Side-chain replacements in an antibody Fv modelled against an InsO family transposase

The surface covered by the binder combines one face of a helix, parts of several strands and neighbouring loops, including the stretch near the end of the target chain. The target is a transposase InsO family protein from Paracoccaceae, possibly a single domain of it, and the binder is an antibody Fv. All structures here are computed, as is every verdict on whether binding rises, falls or holds steady, and nothing is measured.

Target sequence: MVLPDGPNQRWSLDFVSDALTDGRRFRILAVVDDFSRENLVLVADTSLSGHRVARELDKVTAERGMPKTIVSDNVLCAE

Starting design: VH: QVQLQQPGAELVKPGASVKLSCKASGYVFTVSYMHWVKQRPGRGLEWIGRIFPWIGQTAYNEKFKSKATLTVDKPSSTAYMALSSLTSADSAVYYCARTDIFSPDEHLYWGQGTTLTVSS VL: QAVVTQESALTTSPGETVTLTCRSSTGAVTTGNYANWVQEKPDHLFTGLIGGTSYRSPGVPARFSGSLIGDKAALTITGGQTEDEAIYFCALRYSSIWVFGGGTKLTVL

Predicted starting complex, target first:
């Protein structure tokens, strides 16, 4: 796997589902810069809507600038 | 609620180019994948590619890399597919379809398709 | 390029259970292929049924289920109904691209 040669070249976007001790489910949005390994976004919520994700992505790009690419292990039906 | 609006038909001449549109509403356009699919009579479905509108990142079926170009206009929530150097083999119904990047519990939502006819 | 193969046609009756299969030319279908099942009804009405092998889309009747059986992806309709007469497509992901099968015409008599 070829790593990028500097920050803000490639961001990895990941979604993780997990359960609270009371059985409710929550989702985690993680965005990592593949060069620096920095967690640019790490948000956990029981409701992680498209509006929330759009806000978090807009917020981080306002602070850091736009990446050249985003990598996500996504499907026709998101997992 | 989710709607993908496509023109019903397009008629073009061989050798020309066309830009097919897909106007989205009822969801957050920028953070969902938009896919494009080709259906010829009796030949099933072919996946052309997809775009992530927030950054404009694309992935293509190799068969279509020299034929199709996917773009978006974020302010109008509209996805586009440009098809170049049209031949009769490009005559088909073309669908846009949306997937959510978060969860498999949202179903794939399809547009009604645009019938493209390439004819002399 | 991978080829995804489905039965061309199947016939069932109301109340019967029918299983549609989806085979990959590259080997066994795994959860890493994120099998999707899509229903096409007349006038090009497409409905996503199953994603990620087994996840039913919201609003899809419980009689539709997805699984892996042997080396294939499978769509099982338990207690099929007359409105289930349709064409069913599977799609498999290979890395970042998707390949559709040829579709199965299901007739319910």
């Amino acid at each position: 796997m070829v790593l990028p040669d500097g920050p803000n070249q490639r961001w990895s976007l990941d979604f993780v589902s997990d359960a609270l001790t009371d059985g409710r489910r929550f989702r985690i949005l993680a965005v990592v810069d593949d060069f620096s390994r920095e967690n640019l976004v790490l948000v956990a919520d029981t409701s992680l809507s498209g509006h929330r994700v759009a806000r978090e992505l807009d917020k981080v790009t306002a602070e850091r600038g736009m990446p050249k690419t985003i990598v996500s292990d996504n499907v026709l039906c998101a997992e | 609620q989710v709607q993908l609006q496509q023109p019903g038909a397009e008629l073009v001449k061989p050798g020309a180019s066309v830009k097919l549109s897909c106007k989205a509403s009822g969801y957050v356009f920028t953070v969902s994948y938009m896919h494009w699919v080709k259906q010829r009579p009796g030949r099933g479905l072919e996946w052309i590619g997809r775009i992530f509108p927030w950054i404009g990142q694309t992935a293509y079926n190799e068969k279509f890399k020299s034929k199709a170009t996917l773009t978006v206009d974020k302010p109008s929530s509209t996805a586009y597919m440009a098809l170049s150097s049209l031949t009769s083999a490009d005559s088909a119904v073309y669908y846009c379809a949306r997937t959510d990047i978060f969860s498999p519990d949202e179903h794939l939502y399809w547009g009604q398709g645009t019938t493209l006819t390439v004819s002399s | 390029q991978a080829v995804v193969t489905q039965e061309s046609a199947l016939t069932t009756s109301p109340g019967e259970t029918v299983t549609l299969t989806c085979r990959s030319s590259t080997g066994a279908v795994t959860t890493g292929n994120y099998a999707n099942w899509v229903q096409e009804k007349p006038d090009h009405l497409f409905t996503g049924l199953i994603g990620g092998t087994s996840y039913r889309s919201p609003g899809v009747p419980a009689r539709f289920s997805g699984s892996l059986i042997g080396d294939k992806a499978a769509l099982t309709i338990t207690g099929g109904q007359t409105e289930d007469e349709a064409i069913y497509f599977c799609a498999l992901r290979y890395s970042s691209i998707w390949v559709f099968g040829g579709g199965t015409k299901l007739t319910v008599l």

Numbering is sequential along each chain rather than by an antibody scheme. Binder residues are labelled VH or VL, and all others belong to the target. Each candidate is compared with the parent, the best design up to that point. The first parent is the starting design, which has no reliably modelled binding position.

1. With VH W54G + F102N, predicted binding is weaker. The replacements strip large aromatic side chains from CDR-H2 and CDR-H3, which may remove useful nonpolar surface. Neither design docks convincingly, so contacts cannot explain the loss, and the parent is retained.

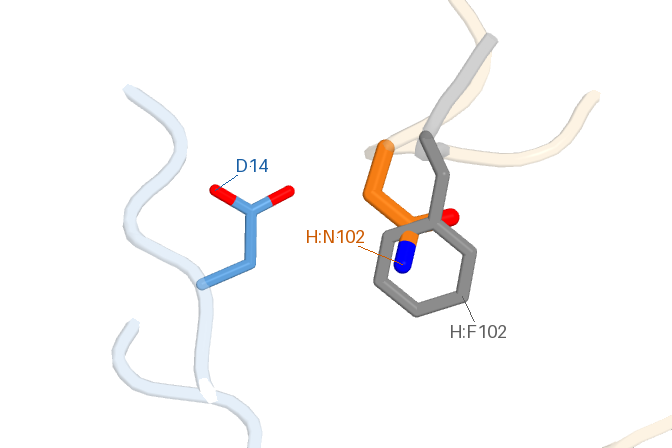
VH F102N near target Asp14, with the parent laid onto the candidate's pose; in all close-ups the old side chain is gray, the new one orange and target residues blue. Dashes in these pictures mark polar contacts in a single prediction; the text counts only contacts that most of the models share.

2. VL N36Y is predicted to be tolerated. An aromatic ring takes the place of a small amide in CDR-L1, but the placement of the Fv remains uncertain. The replacement is not carried forward.

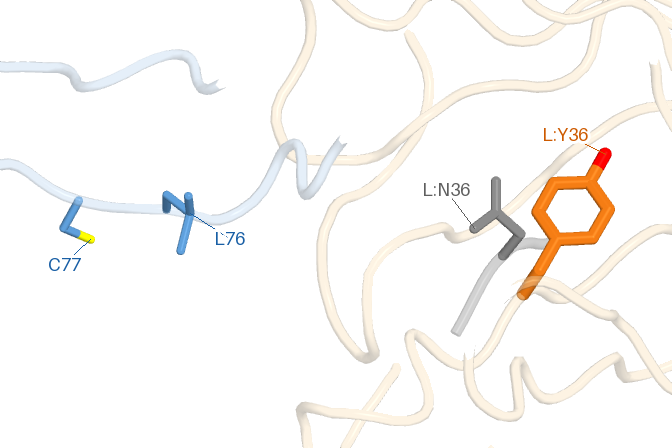
VL N36Y with target Leu76 and Cys77.

3. VL A91V + R93Q leaves predicted binding about the same. In CDR-L3, VL Gln93 hydrogen-bonds to the backbone of target Asp73, while VL Val91 has no persistent contact. The new bond brings no evident advantage over the parent, which stays in place.

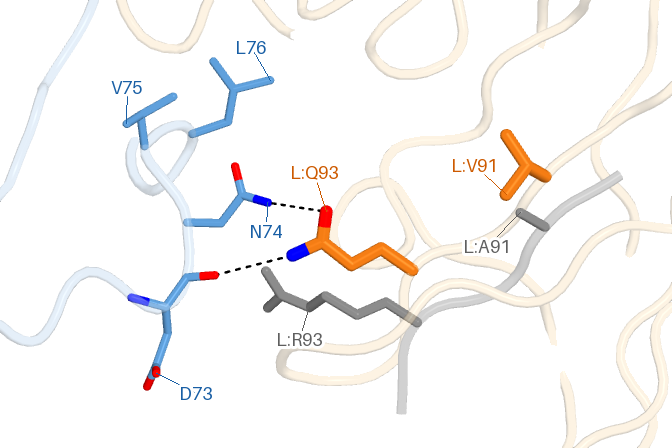
VL A91V + R93Q with target Asp73, Asn74, Val75 and Leu76.

4. VH W54Y is predicted to be advantageous. Whereas the tryptophan design has no dependable pose, VH Tyr54 in CDR-H2 packs against target Leu57 and Met66. It also hydrogen-bonds to Asp58, Thr61 and the backbone of Leu57 and Asp58. Tyrosine probably suits this part of the helix because it offers a ring to the nonpolar residues and a hydroxyl to the polar groups beside them. This candidate becomes the parent.

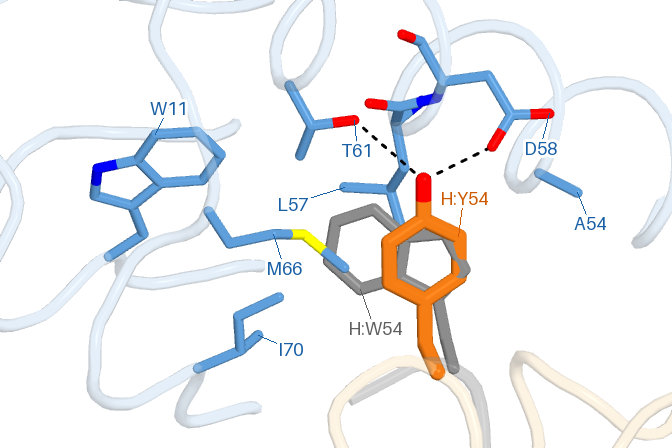
VH W54Y with target Trp11, Ala54, Leu57, Asp58, Thr61, Met66 and Ile70.

5. Predicted binding is much weaker for VH V31Y + D105Y. In the parent, VH Val31 of CDR-H1 rests against target Gly50 and Ala54, and VH Asp105 of CDR-H3 has no lasting contact. The candidate no longer docks reliably. A tyrosine may be too bulky where valine lies close to these small helix residues, although the two replacements are not tested separately. Both are discarded.

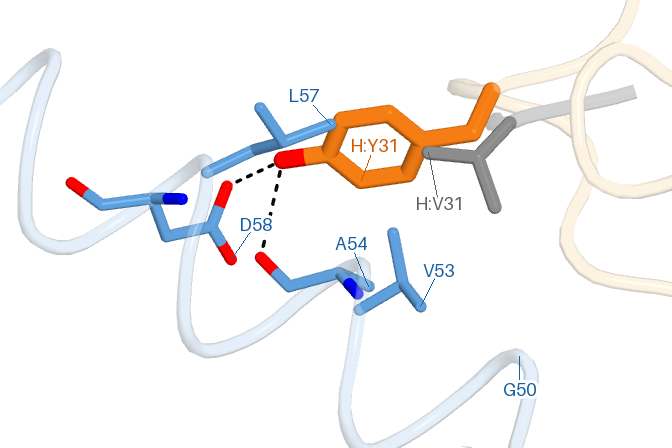
VH V31Y with target Gly50, Val53, Ala54, Leu57 and Asp58.

6. VH F52Y + Q57W + E106I + VL Y34L is predicted to be severely damaging. In the parent's CDR-H2, VH Phe52 packs against target Ile70 and VH Gln57 hydrogen-bonds to its backbone. VH Glu106 in CDR-H3 and VL Tyr34 in CDR-L1 both pack and hydrogen-bond at target Asn74, the tyrosine through the target backbone. The candidate has no credible pose. Added bulk near Ile70 and lost polar groups near Asn74 are possible causes, but no single replacement can be blamed. The parent is kept.

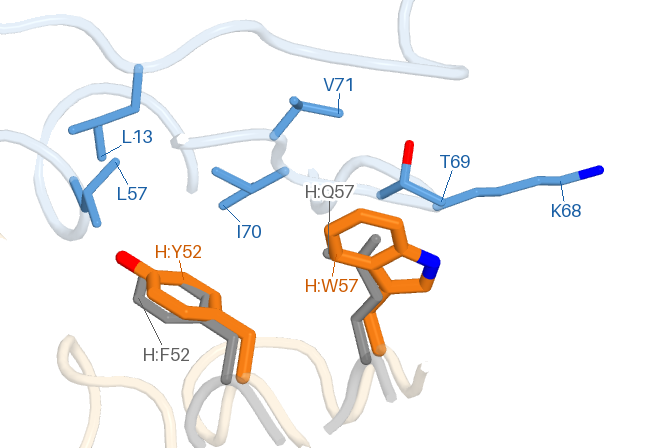
VH F52Y + Q57W with target Leu13, Leu57, Lys68, Thr69, Ile70 and Val71.

7. For VH E106Q, predicted binding is essentially unchanged. The glutamate packs against target Asn74 and hydrogen-bonds to it, whereas the neutral glutamine makes no consistent contact. That interaction therefore appears dispensable. The parent continues with glutamate.

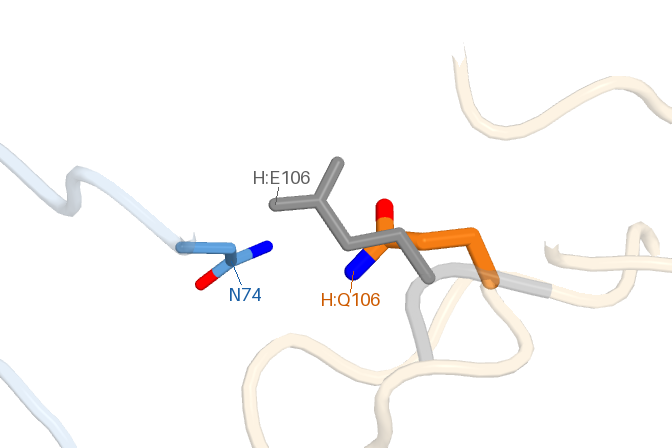
VH E106Q with target Asn74.

8. VH Y54R makes predicted binding far weaker. The tyrosine's packing on target Leu57 and Met66 and its hydrogen bonds along the helix give way to an unsettled pose. Arginine could in principle pair with target Asp58, but a flexible, charged side chain seems a poor substitute for the phenolic ring. Tyrosine stays.

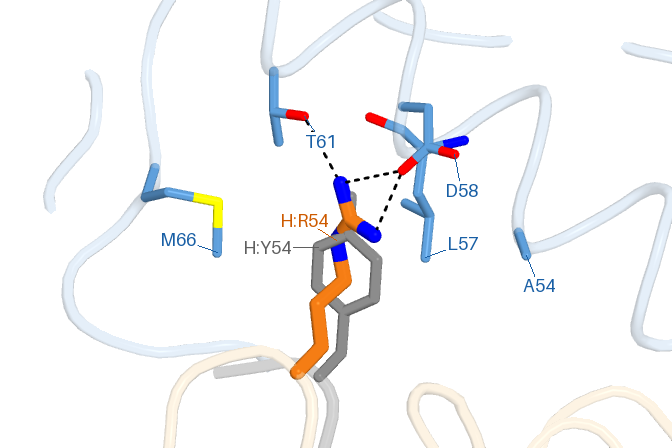
VH Y54R with target Ala54, Leu57, Asp58, Thr61 and Met66.

9. VH D105G + VL Y55F is predicted to be tolerated. Neither position, in CDR-H3 and CDR-L2 respectively, engages the target consistently before or after. This probably explains why removing a carboxylate and a hydroxyl matters little. Neither replacement is adopted.

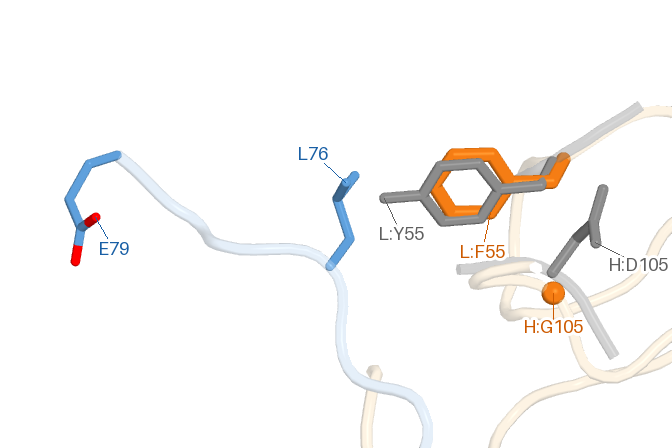
VH D105G + VL Y55F with target Leu76 and Glu79.

10. With VH Y33D + E106Q, predicted binding is stronger. VH Tyr33 in CDR-H1 only grazes target Ser72, and the aspartate has no regular contact. VH Gln106 gives up the glutamate's hydrogen bond and lightly brushes Asn74 and Val75, while VL Tyr34 gains a hydrogen bond to the Val75 backbone. Since E106Q alone is neutral in candidate 7, the gain appears to need Y33D, either by itself or in combination. The aspartate's own contacts do not explain it. Both replacements enter the parent.

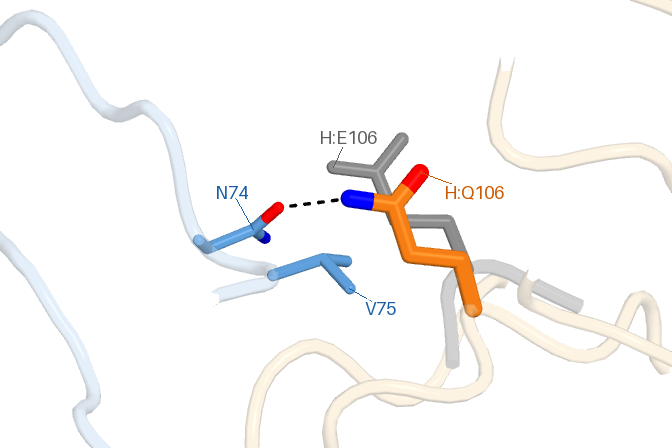
VH E106Q with target Asn74 and Val75.

11. VH V28F + F52I + I101L + VL Y34D is predicted to be highly damaging. In the parent, VH Val28 of CDR-H1 packs on target Gly50 and His51, VH Phe52 on Ile70, and VH Ile101 of CDR-H3 on Phe15 and Asn74. VL Tyr34 lies against Val75 and bonds to its backbone. The candidate cannot be placed with confidence, plausibly because several fitted side chains change shape at once and one acquires a charge. Their separate effects are unknown, and the parent is retained.

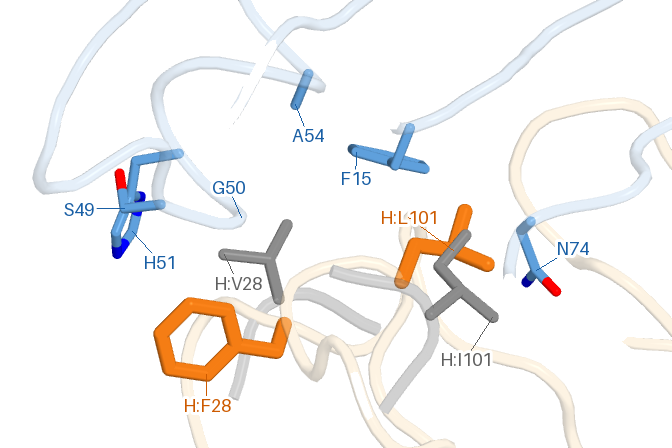
VH V28F + I101L, with the candidate laid onto the parent's pose, beside target Phe15, Ser49, Gly50, His51, Ala54 and Asn74.

12. Predicted binding is weaker with VH Y54T + F102K. VH Thr54 makes only glancing contact with target Leu57 and Met66 and lacks the tyrosine's hydrogen bonds. VH Lys102 preserves the phenylalanine's packing on Phe15 and Val53 and its backbone hydrogen bond to Arg27. It trades contact with Gly50 for Ser49 and adds a bond to the Leu48 backbone. Elsewhere, VH Gln57 loses its packing on Ile70 and VL Tyr34 its bond to Val75. The contacts point to position 54 as the likelier cause, and neither replacement is kept.

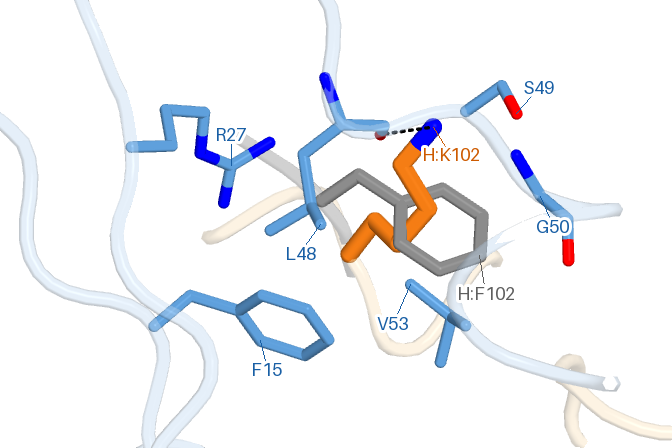
VH F102K with target Phe15, Arg27, Leu48, Ser49, Gly50 and Val53.

13. VH Y54T alone is predicted to be damaging. Of the tyrosine's contacts, threonine keeps only the packing on target Leu57. The Fv shifts, bringing VH Phe52 against Leu76 and VH Ile55 against Met66 and Pro67, while the same VH Gln57 and VL Tyr34 contacts lapse. Threonine has a hydroxyl but probably lacks the reach and flat surface to do the tyrosine's job. The parent is unchanged.

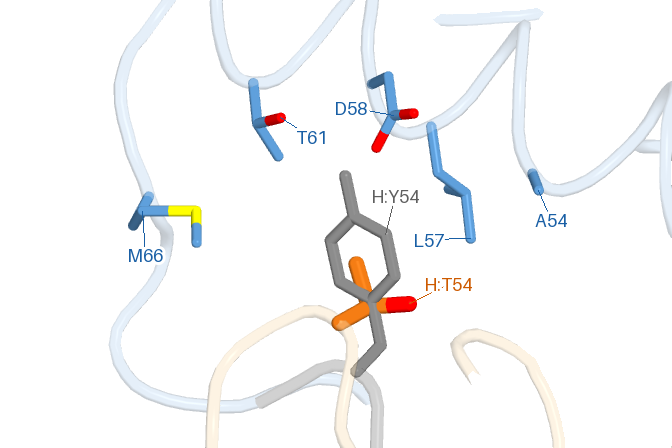
VH Y54T with target Ala54, Leu57, Asp58, Thr61 and Met66.

14. VL S95R + W98M yields stronger predicted binding. Neither original CDR-L3 residue contacts the target steadily. VL Arg95 just reaches target Met1 and Leu76, and VL Met98 remains unengaged, so the contacts do not account for the gain. The VH Gln57 packing on Ile70 and the VL Tyr34 bond to Val75 disappear here too, suggesting that neither is essential. Both replacements are carried forward.

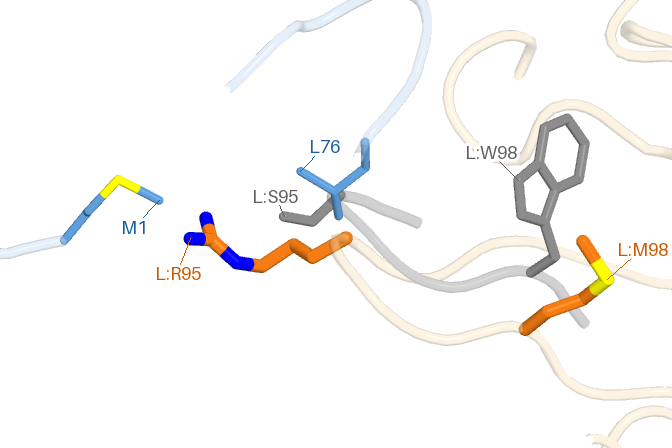
VL S95R + W98M with target Met1 and Leu76.

15. VH M34I + S103E + VL S96T + I97T is predicted to be advantageous. VL Ser96 in CDR-L3 only skims target Leu76, Ala78 and Glu79, whereas threonine, with its extra methyl group, packs on Leu76 and Cys77. VH position 103 exchanges a faint contact with Arg27 for one with Asn74, and VH position 34 and VL position 97 remain without steady contacts. Elsewhere, VH Tyr54 gains packing on Thr61, VH Gln57 bonds to the Leu76 backbone, and VH Ala59 packs against Leu76. A closer fit around Leu76 may underlie the gain, but no single replacement can be credited. All four are adopted.

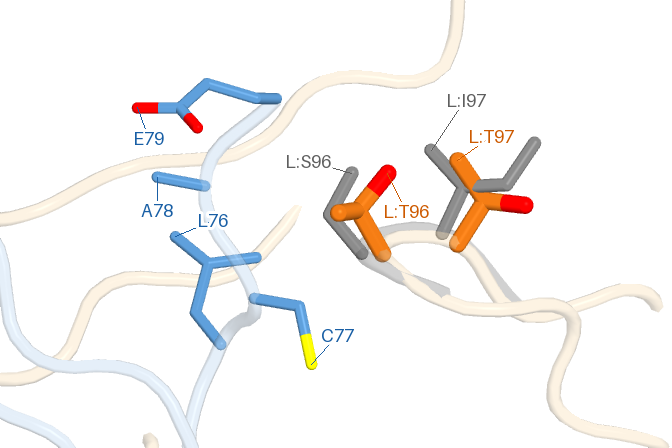
VL S96T + I97T with target Leu76, Cys77, Ala78 and Glu79.

Candidate 15 is the best design overall, carrying VH Y33D + M34I + W54Y + S103E + E106Q and VL S95R + S96T + I97T + W98M. Its predicted binding is far stronger than that of the starting design, and its interface is modelled with moderate confidence.

Final design: VH: QVQLQQPGAELVKPGASVKLSCKASGYVFTVSDIHWVKQRPGRGLEWIGRIFPYIGQTAYNEKFKSKATLTVDKPSSTAYMALSSLTSADSAVYYCARTDIFEPDQHLYWGQGTTLTVSS VL: QAVVTQESALTTSPGETVTLTCRSSTGAVTTGNYANWVQEKPDHLFTGLIGGTSYRSPGVPARFSGSLIGDKAALTITGGQTEDEAIYFCALRYRTTMVFGGGTKLTVL

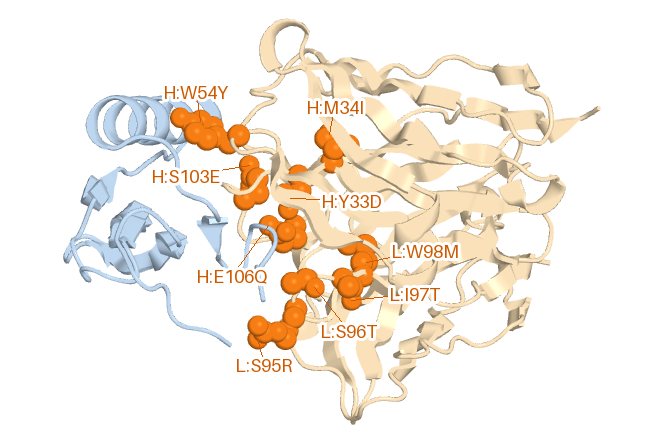
The final complex, with the target pale blue, the binder pale orange and side chains that differ from the start shown as orange spheres.

Against this target, the predictions most clearly favor tyrosine at VH position 54, supplying a ring and hydrogen bonds to the patch formed by Leu57, Asp58, Thr61 and Met66. Tryptophan, arginine and threonine all fare worse there. With less direct evidence, they favor compact VH Val28 and Val31 against the helix at Gly50, His51 and Ala54. They also favor nonpolar bulk in CDR-H3, with VH Phe102 on Phe15 and VH Ile101 on Asn74 and Val75, both adding backbone hydrogen bonds.

Along the target's Pro67 to Cys77 stretch, the favored arrangement mixes packing with bonds to exposed backbone. VH Ile55 covers Pro67, Thr69 and Ile70, VH Phe52 meets Val75, and VH Arg50, VH Ala59 and VL Thr96 surround Leu76. Polar VH Gln57 bonds to the backbone of Ile70 and Leu76, and VL Arg93 to that of Asp73, while VH position 106 needs no negative charge. The predictions disfavor giving up VH Tyr54 or reshaping several established contact residues together, and they suggest caution with bulky rings against the small residues of the helix.